Interviewer: The target is an AsnC family transcriptional regulator from Rhodobacterales: MNCVFVQIRCRPGTAYRVAGDIALREIHSELYSTSGEYDLLLKIYIPKEEDTGKFINDNLLDIDGIERTLTTLTFRAF

The starting design is a 90-residue minibinder: GLEDVKVEEVVEMQLKDGEKLRIEITARAGKKESAEEAKEMALDFIKENITLTEEELEKIRQALQKVVDLMKEKGVKKISLWLIIQLENN

Structure prediction before any mutation:
Amino acid sequence: MNCVFVQIRCRPGTAYRVAGDIALREIHSELYSTSGEYDLLLKIYIPKEEDTGKFINDNLLDIDGIERTLTTLTFRAF
Amino acid sequence: GLEDVKVEEVVEMQLKDGEKLRIEITARAGKKESAEEAKEMALDFIKENITLTEEELEKIRQALQKVVDLMKEKGVKKISLWLIIQLENN
Repeated sequence: MNCVFVQIRCRPGTAYRVAGDIALREIHSELYSTSGEYDLLLKIYIPKEEDTGKFINDNLLDIDGIERTLTTLTFRAF
Repeated sequence: GLEDVKVEEVVEMQLKDGEKLRIEITARAGKKESAEEAKEMALDFIKENITLTEEELEKIRQALQKVVDLMKEKGVKKISLWLIIQLENN
């Protein structure tokens, strides 16, 4: 499993519903409300050797209200 | 000293699937891997996690090779590479 972080921007007024929809997908380890350009921060674990973009597309992007996602992976920790 | 040597590069590209990819590459003096070994490990990680065309992969390989070449020019034989890899969907 590889750990990635997803920042999600939602249409105004939809963040609470989007967060609920994400929770029902049972894919997250952590989900937070945030301030700034993005509304939600999602921590997920993706199976090794699975395409990250495809995983996000298949598991998140059909949720109504999501306008933008930014997925961050890191190679090598301190 | 060589311990203070740092090289940075950024790769940005629009992927075939409509995603925007940004990779920030930082190299510093390291203890375990040669510069070429570190490059290959980084490429393996990227290929494992992101499906890329050969053209897209070649752009990333060239950026990593530039980093390797610059570290070698500065006299650093072993390097530590870090990558921050971001995929954006709109």

How does it sit on the target?

Designer: Its third strand pairs with a target strand, with binder L83, I85, L87 and N89 making backbone hydrogen bonds to target F75, L73, T71 and T69. The binder's first helix lies against target L73, T74 and F75, while binder E33 and E88 form salt bridges with target R76 and R68. These structures, and every shift in binding, come from prediction, not measurement.

Interviewer: What does the binder edit I85→E, in the third strand, do?

Designer: It is predicted to weaken binding greatly. Both residues pair with and touch target L73, so the likely cost is chemical: a charge now sits against a hydrophobic side chain.

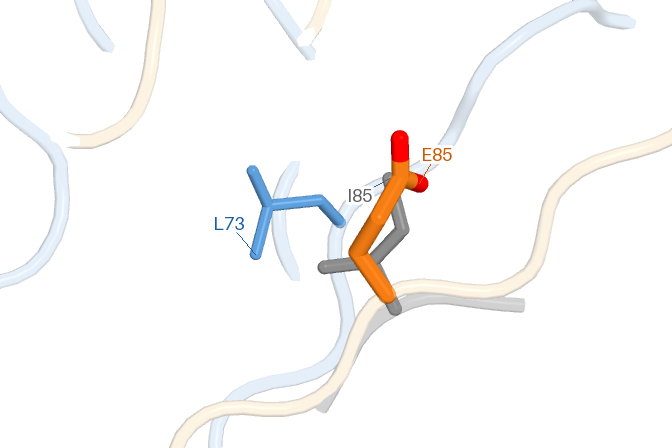
I85→E beside target L73, with the old side chain gray, the new one orange and the target blue. Throughout, dashed lines are the polar contacts of just the one model drawn; the discussion ignores those that don't recur across predictions.

Interviewer: And N89→Q, farther along that strand?

Designer: This mutant outperforms the start in silico and becomes the incumbent, the design that further edits build on. Glutamine keeps the contacts with target L61 and T69, reaches target G53 and I56, and hydrogen bonds to the G53 backbone. Its extra length seems to outweigh a lost contact between binder L87 and target T52.

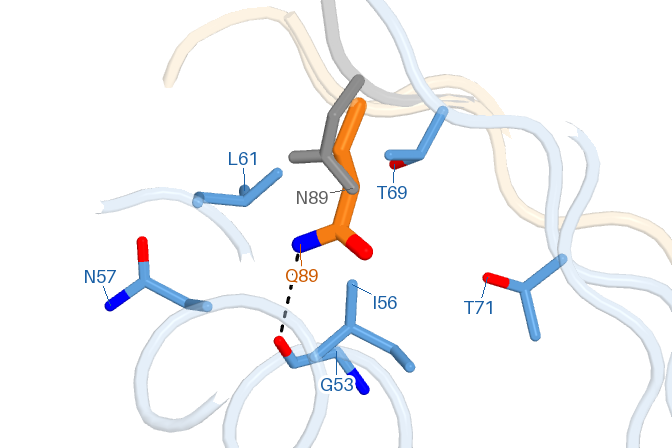
N89→Q with target G53, I56, L61 and T69.

Interviewer: What about E54→D, in the second helix?

Designer: Predicted binding is about the same, so the incumbent stays. Neither acid has a lasting contact with the target.

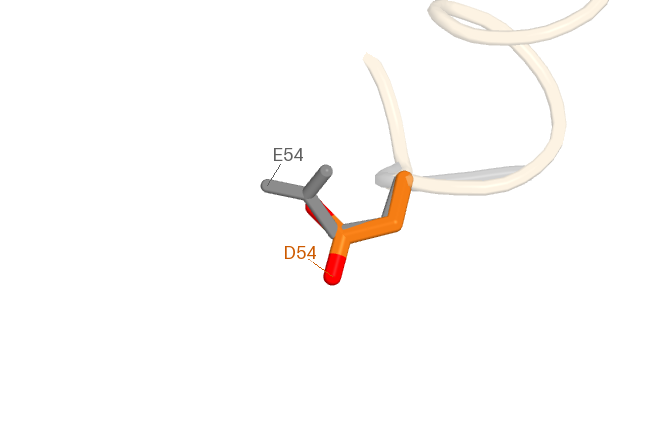
E54→D, with no target residue near enough to show.

Interviewer: How does Q89→Y fare?

Designer: The modelled interaction gets much weaker. Tyrosine retains target L61 and T69 but loses G53 and I56, even as binder L87 regains target T52. The rigid ring probably cannot follow glutamine's path toward the target helix.

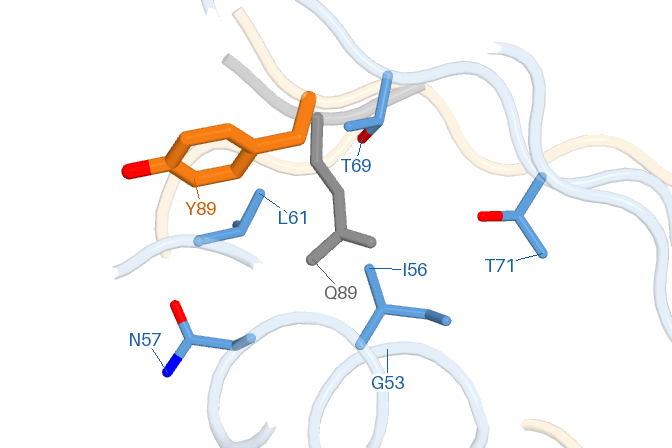
Q89→Y with target G53, I56, L61 and T69.

Interviewer: And Q86→M, also in the third strand?

Designer: It is level with the incumbent in silico and is not kept. Methionine still rests on target T72 but gives up the hydrogen bond to it and the contact with target L70, suggesting that neither is essential.

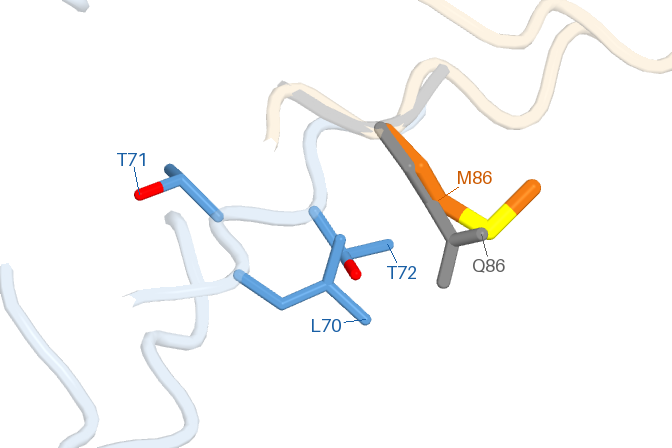
Q86→M with target L70, T71 and T72.

Interviewer: What happens with I85→H?

Designer: The mutant underperforms badly in silico. The contacts with target L73 persist, though binder Q86 loses its hydrogen bond to target T72. Methionine at 86 does without that bond, so the likelier problem is that histidine, like glutamate, is too polar here.

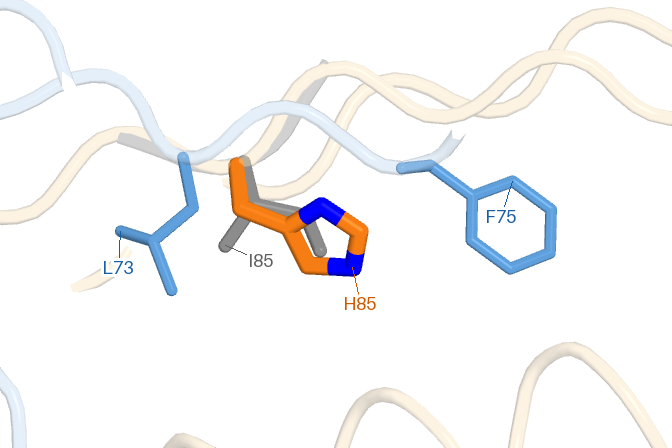
I85→H with target L73 and F75.

Interviewer: And A35→P, in the first helix?

Designer: The modelled interaction is essentially unchanged, and alanine stays. Neither residue engages the target steadily. Elsewhere, binder K32 comes near the like-charged target R76 and binder L87 touches target T52, with no evident net effect.

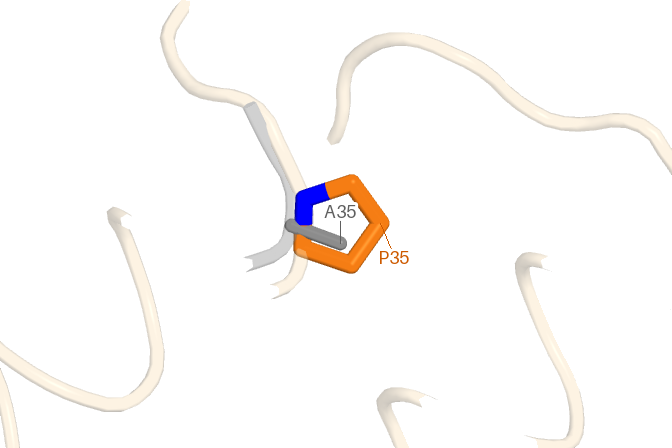
A35→P, with no target residue within drawing range.

Interviewer: What does N49→L do, at that helix's other end?

Designer: It is predicted to weaken binding sharply. Leucine preserves the backbone bonds to target T52 and the packing against target L73, but only touches target N2, where asparagine makes a hydrogen bond. This site appears to want a polar side chain.

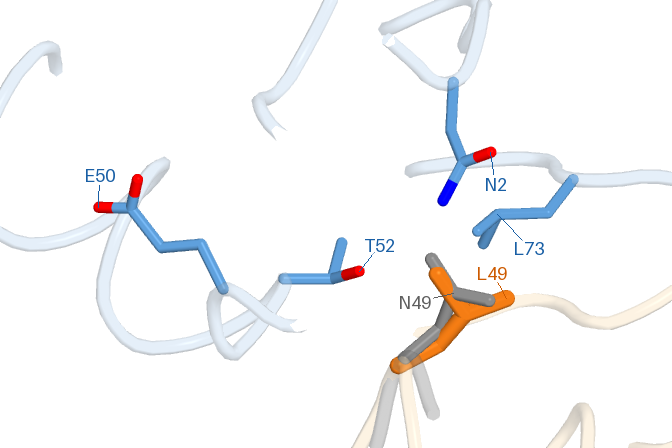
N49→L with target N2, T52 and L73.

Interviewer: How about E88→N, in the third strand?

Designer: The modelled interaction gets weaker. Asparagine still lies against target L70 but loses both the packing and the salt bridge with target R68. The missing charge pair is the probable cause, and renewed contact between binder L87 and target T52 does not make up for it.

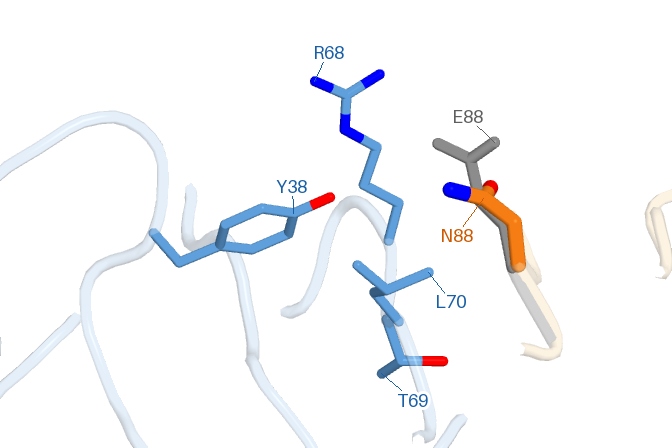
E88→N with target Y38, R68, T69 and L70.

Interviewer: And next door, L87→Y?

Designer: In silico, it underperforms the incumbent by a wide margin. The backbone bond to target T71 holds and tyrosine adds contact with target G53, while binder Q86 loses its hydrogen bond to target T72. The ring may crowd the interface, but the contacts do not clearly explain so large a drop.

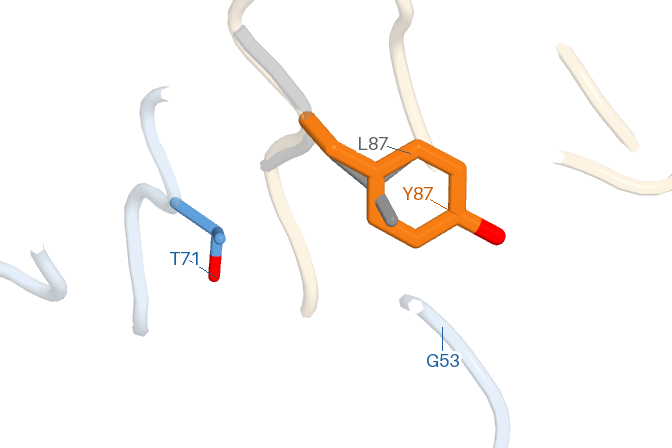
L87→Y with target G53 and T71.

Interviewer: What comes of N49→H?

Designer: Predicted binding holds steady, and asparagine stays. Histidine makes the same contacts as leucine with target N2, T52 and L73, so the hydrogen bond to N2 is apparently dispensable. Polarity may be what separates histidine and asparagine from leucine.

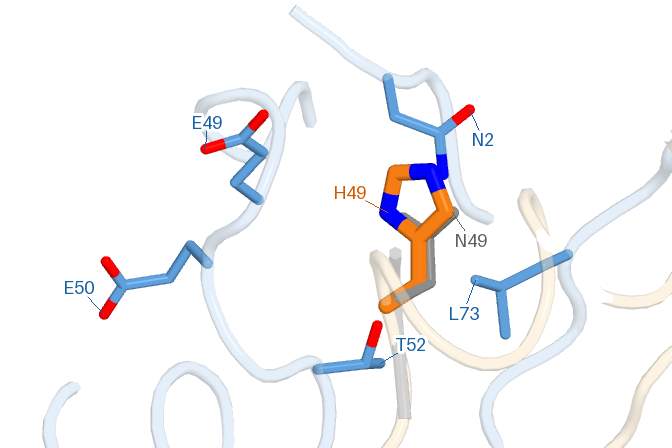
N49→H with target N2, T52 and L73.

Interviewer: And Q89→T?

Designer: That edit is predicted to weaken binding. Threonine keeps target L61 and adds a hydrogen bond to target T69, and binder L87 again meets target T52. But target G53 and I56 are lost. Asparagine, tyrosine and threonine all miss those two, which suggests that reaching them is glutamine's advantage.

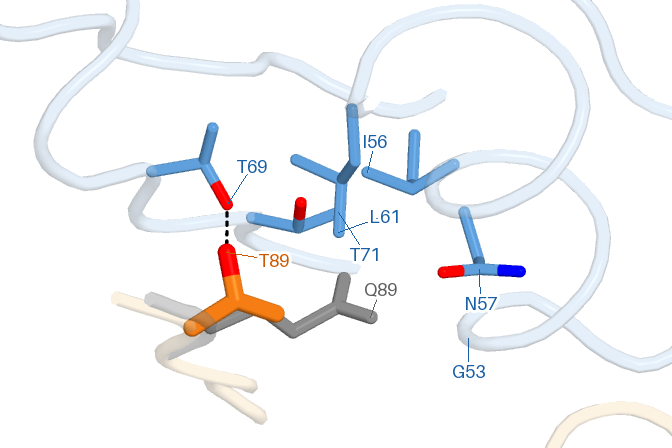
Q89→T with target G53, I56, L61 and T69.

Interviewer: What about E48→R, in the first helix?

Designer: It makes no real difference in silico and is not carried forward. Glutamate sits near the like-charged target E49, whereas arginine only grazes target E49 and E50. Reversing the charge yields no salt bridge, perhaps explaining the flat result.

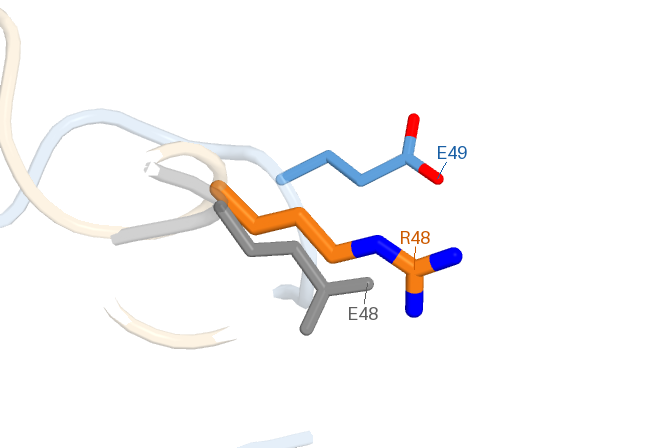
E48→R beside target E49.

Interviewer: How does W82→E, in the third strand, turn out?

Designer: The modelled interaction gets stronger, making this mutant the incumbent. Tryptophan's contact with target F78 goes, and glutamate merely brushes target F75 and R76. However, binder M41 now packs against target F75 and A77, and binder L81 forms a backbone bond with A77. Removing the bulky ring plausibly lets the strand pairing extend.

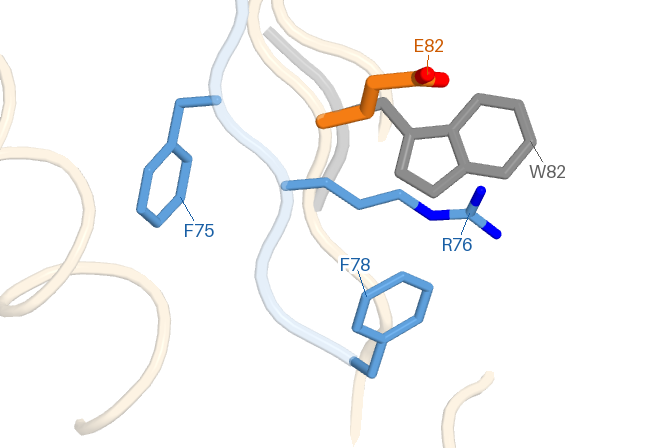
W82→E with target F75, R76 and F78.

Interviewer: And E33→Y, in the loop before the first helix?

Designer: It outperforms the incumbent in silico and replaces it. Going into this edit, E33 has a backbone bond to target F78 in place of its original salt bridge. Tyrosine trades that for packing against target A77 and F78, while binder S80 gains contact with F78 and binder L81 with target F75. An aromatic ring seems to suit this hydrophobic end of the target.

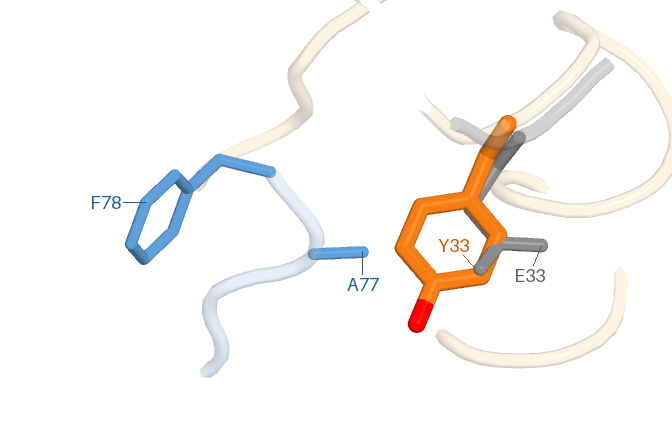
E33→Y with target A77 and F78.

Interviewer: What does E88→G do?

Designer: It is predicted to weaken binding, so glutamate stays. Glycine loses target R68 and scarcely reaches target T69 and L70. Binder L81 also leaves target F75, while binder L87 regains target T52. As with asparagine, the lost salt bridge is the likely cost, and glycine may loosen the strand too.

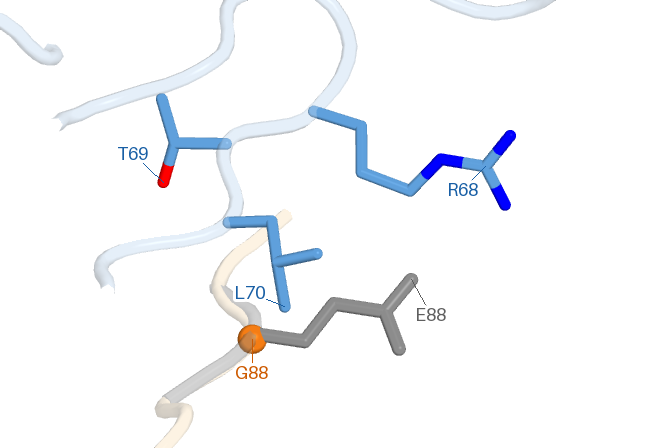
E88→G with target R68, T69 and L70.

Interviewer: Which design comes out best overall?

Designer: The one carrying N89→Q, W82→E and E33→Y, which far outperforms the start in silico: GLEDVKVEEVVEMQLKDGEKLRIEITARAGKKYSAEEAKEMALDFIKENITLTEEELEKIRQALQKVVDLMKEKGVKKISLELIIQLEQN

Its interface is predicted with confidence, and in it binder E82 forms a salt bridge with target R76.

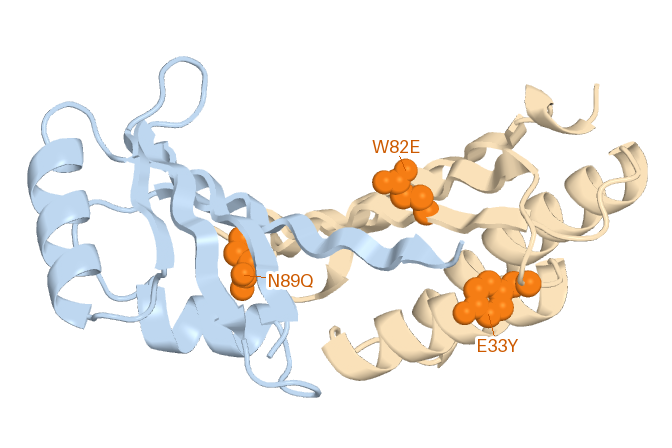
The final complex, with the target pale blue, the binder pale orange and the side chains changed from the start as orange spheres.

Interviewer: So what does this target want from a binder?

Designer: The predictions favor a strand paired along target T69 to A77 through binder positions 81, 83, 85, 87 and 89. Hydrophobic M41, A42 and F45 on the binder's helix cover target F75, though no edit tests them.

On the binder, they favor hydrophobic isoleucine at 85 against target L73, glutamine at 89 reaching target G53 and I56, and an acid at 88 facing target R68. They also prefer glutamate to tryptophan at 82, tyrosine at 33 over target A77 and F78, and asparagine or histidine at 49.

They argue against polar residues at 85, leucine at 49, tyrosine at 87 or 89, shorter side chains at 89, and removing the charge at 88. Binder positions 35, 48, 54 and 86 each tolerate the one edit tried, with no predicted gain.